Nanobody edits against a DUF4258 domain-containing protein

A lysine on one of the target's helices was the most distinctive residue of the site, met by both aromatic and acidic side chains of the starting nanobody. The target was a DUF4258 domain-containing protein from Betaproteobacteria. All structures and outcomes here were computed predictions, and none was measured in a laboratory.

Target sequence: MGMPNQPLPFKLNDVNLLRLIREAAADTARVFITKHAKQRMRERKITPTQVHDCLRRGNVSEPAHATAKGDWQCSITWRNAGDEITVVTVLMRDENGDWVVVVTVF

Starting nanobody: QVQLVESGGGLVQAGGSLRLSCVVSGSISSVNILGWYRQAPGKQRELVAAILSSGTTMYVDSVKGRFTISKDNAKKTVYLQMNSLKPEDTADYFCNLEELTLSGDEVWGQGTQVTVSS

Computed backbone of the complex, before any changes:
Amino acid sequence: MGMPNQPLPFKLNDVNLLRLIREAAADTARVFITKHAKQRMRERKITPTQVHDCLRRGNVSEPAHATAKGDWQCSITWRNAGDEITVVTVLMRDENGDWVVVVTVF
Amino acid sequence: QVQLVESGGGLVQAGGSLRLSCVVSGSISSVNILGWYRQAPGKQRELVAAILSSGTTMYVDSVKGRFTISKDNAKKTVYLQMNSLKPEDTADYFCNLEELTLSGDEVWGQGTQVTVSS
């Protein structure tokens, strides 16, 4: 079971990072889709619903790694009904909790 | 009201360097993204580089290894160091702020022109 209010671990594996992302993404107010990602969504005809489904149901396709500033990044891929999307995410933690930043999609 | 003011654009020969600055005025949320976008004539405005409030940086492939985004929190300034400039880097460069709030506020600067001559 996770321990609430802990800072992000120095090292997260894919399973634990994905769990934290899914927990944060359960509340859409905690998911921020950047302007760049929105532009890529329009180009690729990807909907916000598909992005949120990817965060909730997808699997890690590019391994978790820590950024130099202690955030965690991974790619999550989800296939549904012949469609496949990949969402590049950064998990950020601050005093208000966890945030999922969708940096780009493809 | 938040305002972004860019500076540092100009004319430079291919292979040269420029440093763009963007001064942020006003109060902003602690969770935000500052970025540099560019727009060449007849093209859509596109991301060049971004820096999250945490300090995490992101770059498009065409500028990796040549451009560096950084910020000075005390001066409320974000920088774009552009090295090894190429004619295809010619564009208007815009500073952008995205605040990660429920309202999703976004602010643009007025832009600064970069022209890279061959």

Numbering runs sequentially along each chain, without an antibody scheme. The lysine, target K35, lay against the binder's Y37, W108, E98 and E106. Binder I33 and L100 met target F32 on a strand, while CDR2 covered the target's V90, M92 and V103 and hydrogen-bonded to its T67 and D71. Each mutant was made from the best design so far, the incumbent, and compared with it.

T56H, in CDR2, scored level with the incumbent and was not kept. The threonine had hydrogen-bonded to target T67 and D71. In a shifted pose, the histidine bonded to target Q73 and leaned on V103. Binder L52 and M58 gained contacts while S54, E98 and W108 lost some, so gains and losses may have cancelled.

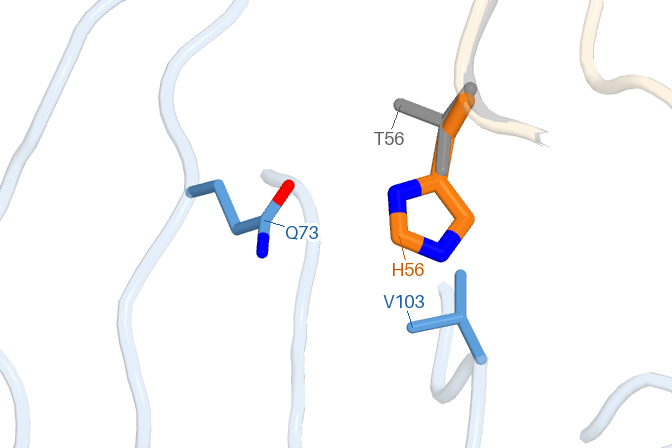
T56H with target Q73 and V103, the old binder laid onto the new pose; close-ups show old side chains in gray, new ones in orange and target residues in blue. These views use one predicted model apiece and draw its polar contacts as dashes; only those that persist from model to model count as bonds in the text.

E98F, in CDR3, was predicted to bind worse. The glutamate had rested against target F32, T34 and K35 and hydrogen-bonded to the K35 backbone. A phenyl ring cannot accept that bond, which may explain why the mutant could not be placed reliably.

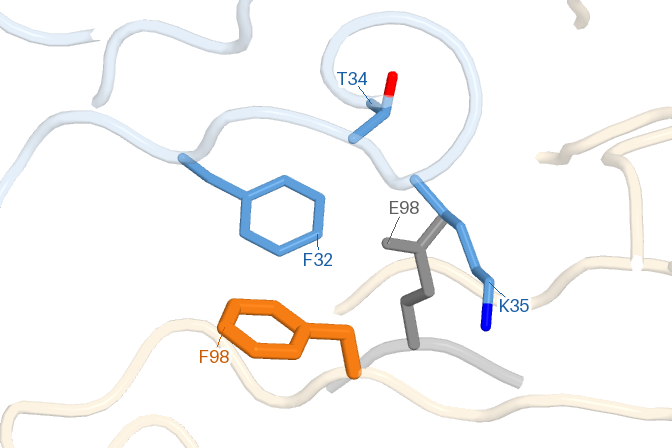
E98F beside target F32, T34 and K35.

I33M, in CDR1, made no real difference to the prediction, and the isoleucine stayed. It had touched target F32 and T34, whereas methionine touched only T34. A flexible hydrophobic side chain was apparently an adequate substitute.

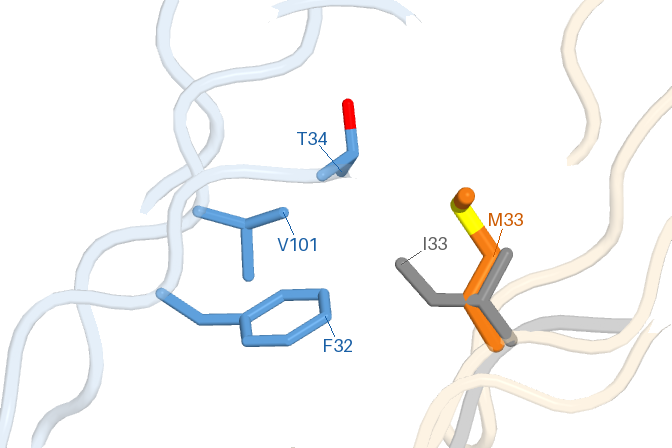
I33M with target F32, T34 and V101.

G55P/E98D came out behind in the prediction, with no dependable binding mode. Binder G55 had only grazed target K69, but proline restricts the backbone and could have distorted CDR2. Aspartate kept the charge of E98 but may have been too short to reach the target's K35 backbone. Either edit could have been responsible.

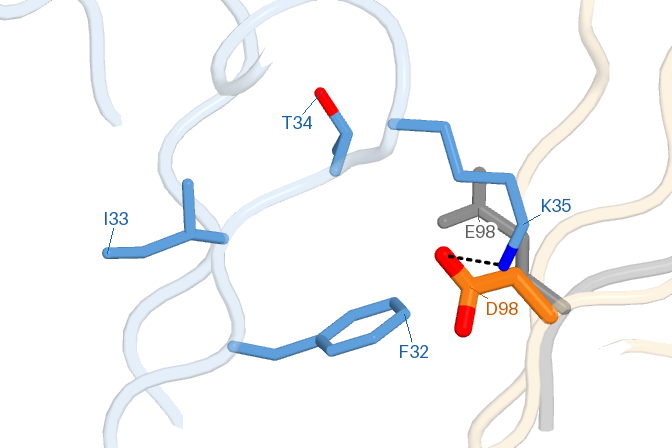
E98D near target F32, I33, T34 and K35.

G55D/L100R scored about the same as the incumbent and was set aside. The aspartate made a salt bridge with target K69, while the arginine traded leucine's contact with target F32 for a hydrogen bond to the A29 backbone. Binder V31 and L52 also gained hydrophobic contacts. A useful charge pair may have offset a poorer fit at F32, but the edits were not tested apart.

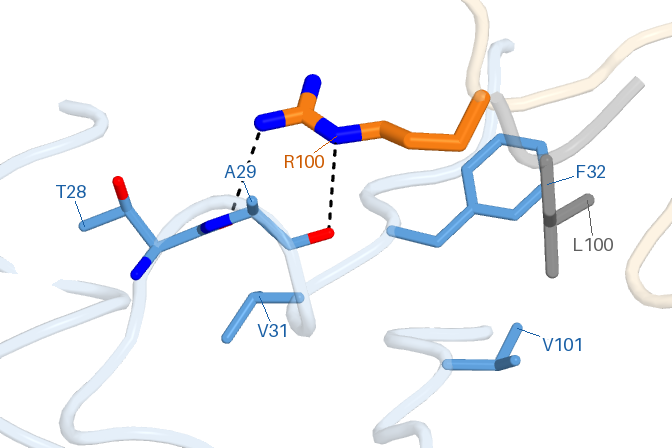
L100R among target T28, A29, V31, F32 and V101.

I33T/S54T was predicted to bind more weakly, and its position on the target was uncertain. The first edit put a smaller, polar group where isoleucine had met target F32 and T34. The second added a methyl to the serine that bonded to target D71. Lost hydrophobic cover and crowding were both plausible causes.

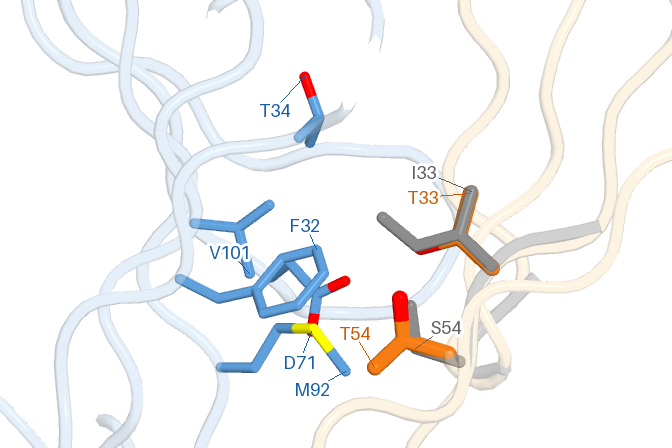
I33T/S54T laid onto the earlier design's pose, with target F32, T34, D71, M92 and V101.

S53I/T56S scored below the incumbent and gave no trustworthy complex. Binder S53 had only brushed target M92, and isoleucine added bulk there. Serine at 56 kept a hydroxyl but lacked the methyl that may have helped seat threonine against target T67. The blame could not be divided.

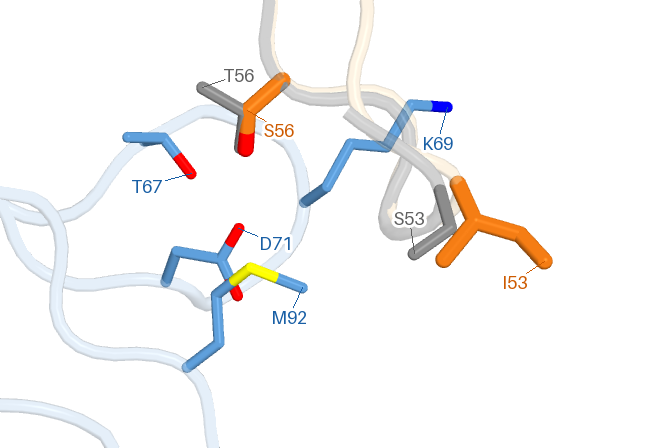
S53I/T56S laid onto the earlier design's pose, with target T67, K69, D71 and M92.

T56A was predicted to bind worse, and no convincing pose emerged. Alanine lacked the hydroxyl that had bonded to target T67 and D71 and, unlike histidine, probably offered too little to form substitute contacts.

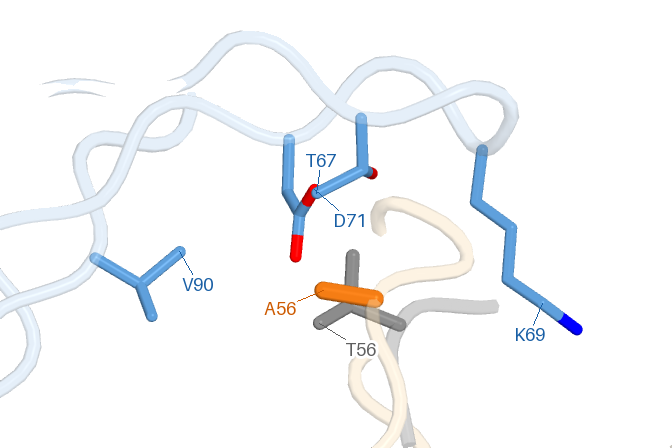
T56A with target T67, K69, D71 and V90.

E99K/E106D, both in CDR3, came out far ahead in the prediction and became the incumbent. Binder residue 99 only skimmed target F32 before and after, and D106 kept the contact and salt bridge that E106 had made with target K35. Binder I33 lost touch with target T34. These contacts did not explain the gain. Removing a negative charge or shortening the salt bridge partner might have helped, but neither edit was isolated.

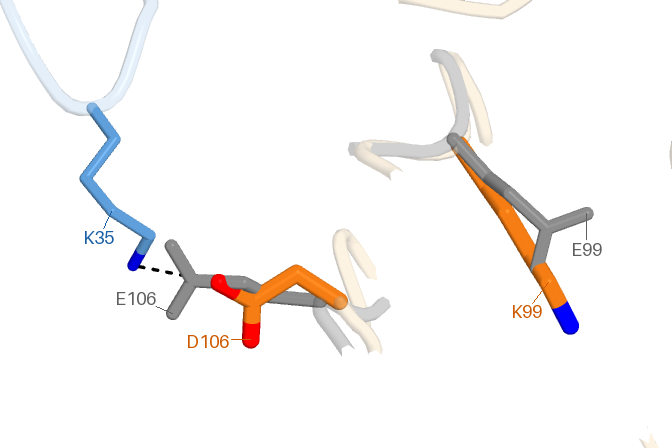
E99K/E106D with target K35.

K99S scored above the new incumbent and replaced it. Serine, like lysine, hardly reached target F32, but neighboring binder T101 now rested on target W99. The benefit may have come indirectly, through the way CDR3 settled. A positive charge at binder position 99 was evidently unnecessary.

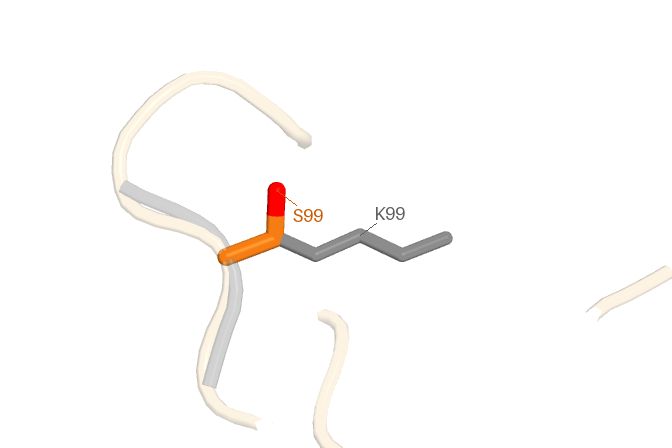
K99S, with no target residue close enough to be drawn.

N96Y, at the base of CDR3, was predicted to bind far more weakly. The binder's asparagine had been at the fringe of target K35, and the tyrosine made no lasting target contact. Binder I33 regained target T34, but V31 lost target D94 and framework Q44 lost its hydrogen bond to target Q39. Changes so widely spread suggested that the bulky ring disturbed how the nanobody sat.

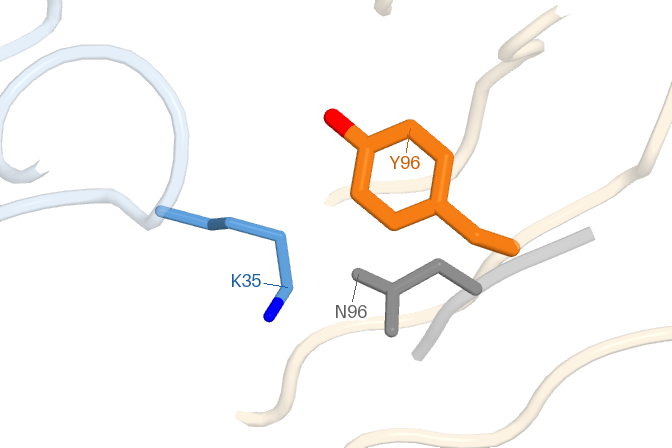
Binder N96Y beside target K35.

L52R, in CDR2, scored far below the incumbent and could not be placed with confidence. Leucine had covered target V90 and M92. Arginine would bring a charge onto that hydrophobic strand surface, probably at a heavy cost in lost hydration.

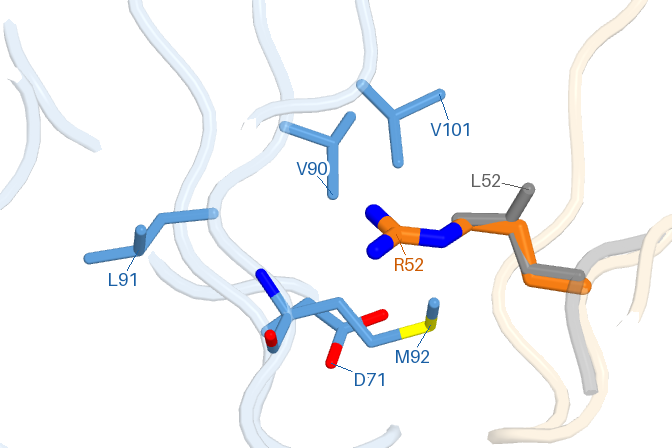
L52R laid onto the earlier design's pose, with target D71, V90, L91, M92 and V101.

V31S, in CDR1, was predicted to bind more tightly and was carried forward. Valine had simply lain against target D94 and W99. Serine stayed against W99 and hydrogen-bonded to target D94, N96 and W99, while binder S30 gained bonds to target E95 and N96. Binder D106 lost its close packing with target K35 but kept the salt bridge. A small hydroxyl seemed to suit this polar, acidic loop better than a hydrophobic branch.

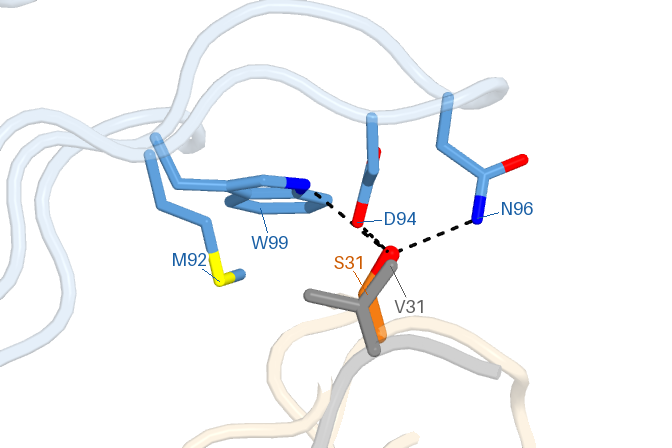
Binder V31S with target M92, D94, N96 and W99.

S99Y left the prediction essentially unchanged, so serine remained. The tyrosine was just as marginal to target F32. Binder I33 and D106 regained packing with target T34 and K35 respectively, while S30 lost its bonds to target E95 and N96, and S31 its bond to N96. Those particular bonds therefore looked replaceable.

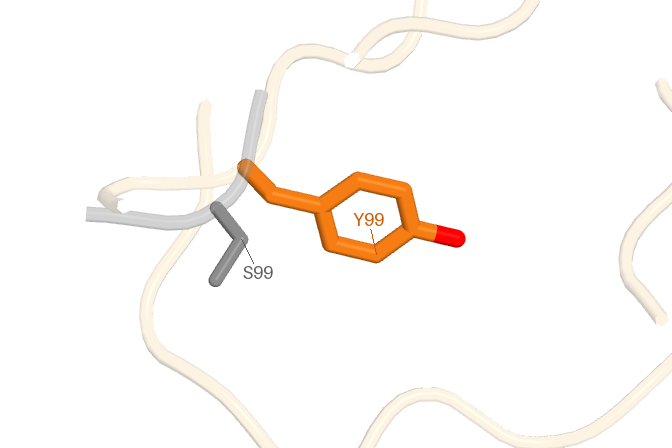
S99Y, with no target residue near enough to appear.

E98R/L100R came out far behind in the prediction and yielded no reliable complex. Binder E98 had held the target's K35 backbone, and L100 had lain against target F32 and W99. L100R had been tolerated alongside G55D, which cast suspicion on the charge reversal next to K35. That was in an earlier background, however, so the cause remained uncertain.

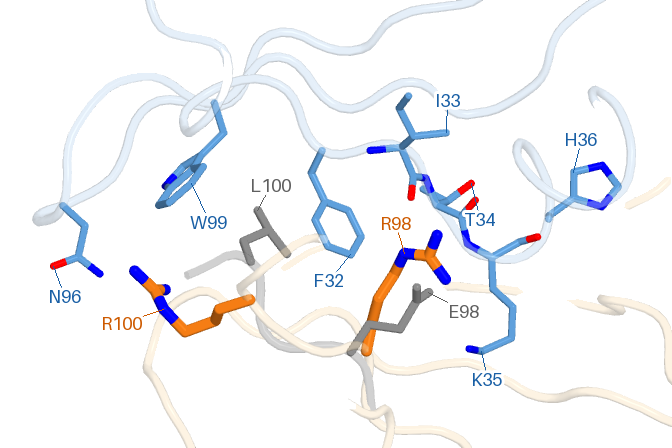
E98R/L100R laid onto the earlier design's pose, with target F32, I33, T34, K35, H36, N96 and W99.

T56N was predicted to bind much worse. Asparagine touched target T67 and V90 and bonded to Q73, but gave up threonine's bonds to T67 and D71. In CDR1, S30 and S31 lost their bonds to target N96, and S31 its bond to W99. Histidine had also reached Q73, but in a shifted pose with extra hydrophobic contacts, so that bond alone was probably insufficient compensation.

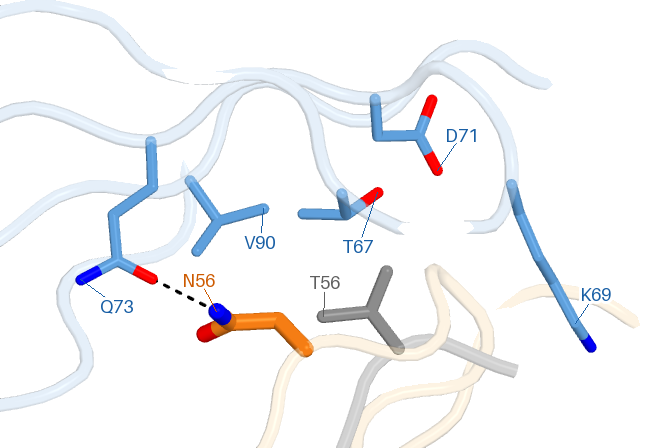
T56N with target T67, K69, D71, Q73 and V90.

I33L/E98L scored well below the incumbent, by a large margin, and had no credible pose. Both original residues had touched target F32, and leucine at 98 could not keep the hydrogen bond to the K35 backbone. Since I33M had been tolerated and E98F had not, E98L was the likelier cause, though it was not tested alone.

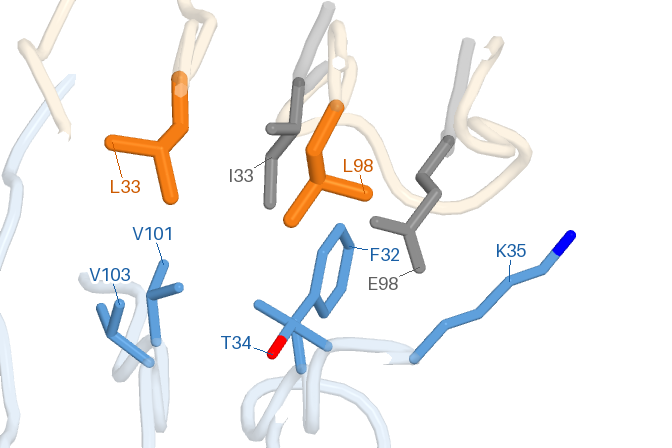
I33L/E98L with target F32, T34, K35, V101 and V103.

The best design overall carried V31S/E99S/E106D. It was predicted to bind far better than the starting nanobody, with a confidently modelled interface.

Final nanobody: QVQLVESGGGLVQAGGSLRLSCVVSGSISSSNILGWYRQAPGKQRELVAAILSSGTTMYVDSVKGRFTISKDNAKKTVYLQMNSLKPEDTADYFCNLESLTLSGDDVWGQGTQVTVSS

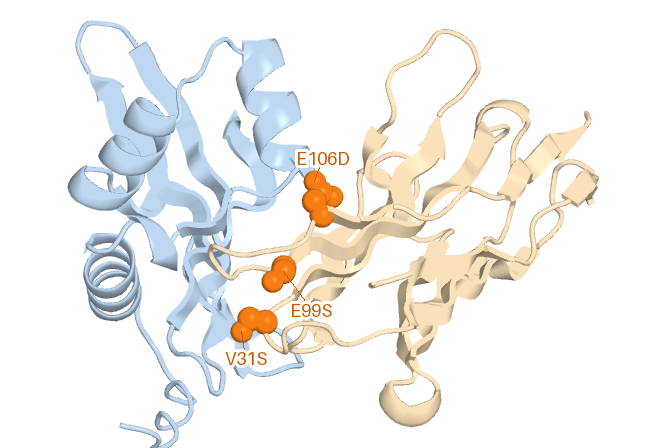
The whole final complex, with the target pale blue, the binder pale orange and the side chains that differ from the start as orange spheres.

The predictions favored a binder that surrounded target K35, with E98 bonded to its backbone, D106 paired with its charge, and Y37 and W108 alongside. Every mutant that replaced E98 fell behind, although only E98F did so as a lone edit. On the strands, they favored hydrophobic L52 over target V90 and M92, and the hydroxyls of T56 and S54 at target D71, with T56 also holding T67. Binder I33 and L100 covered target F32 but appeared less strictly required. The target loop around D94 and N96 suited a small polar residue at binder position 31, while binder position 99 accepted serine or tyrosine, with serine preferred to lysine.

The predictions argued against arginine at binder position 52, a bulky ring at 96 or 98, and alanine or asparagine at 56. Binder E46 remained near the like charge of target E43, a possible repulsion that no mutant tested.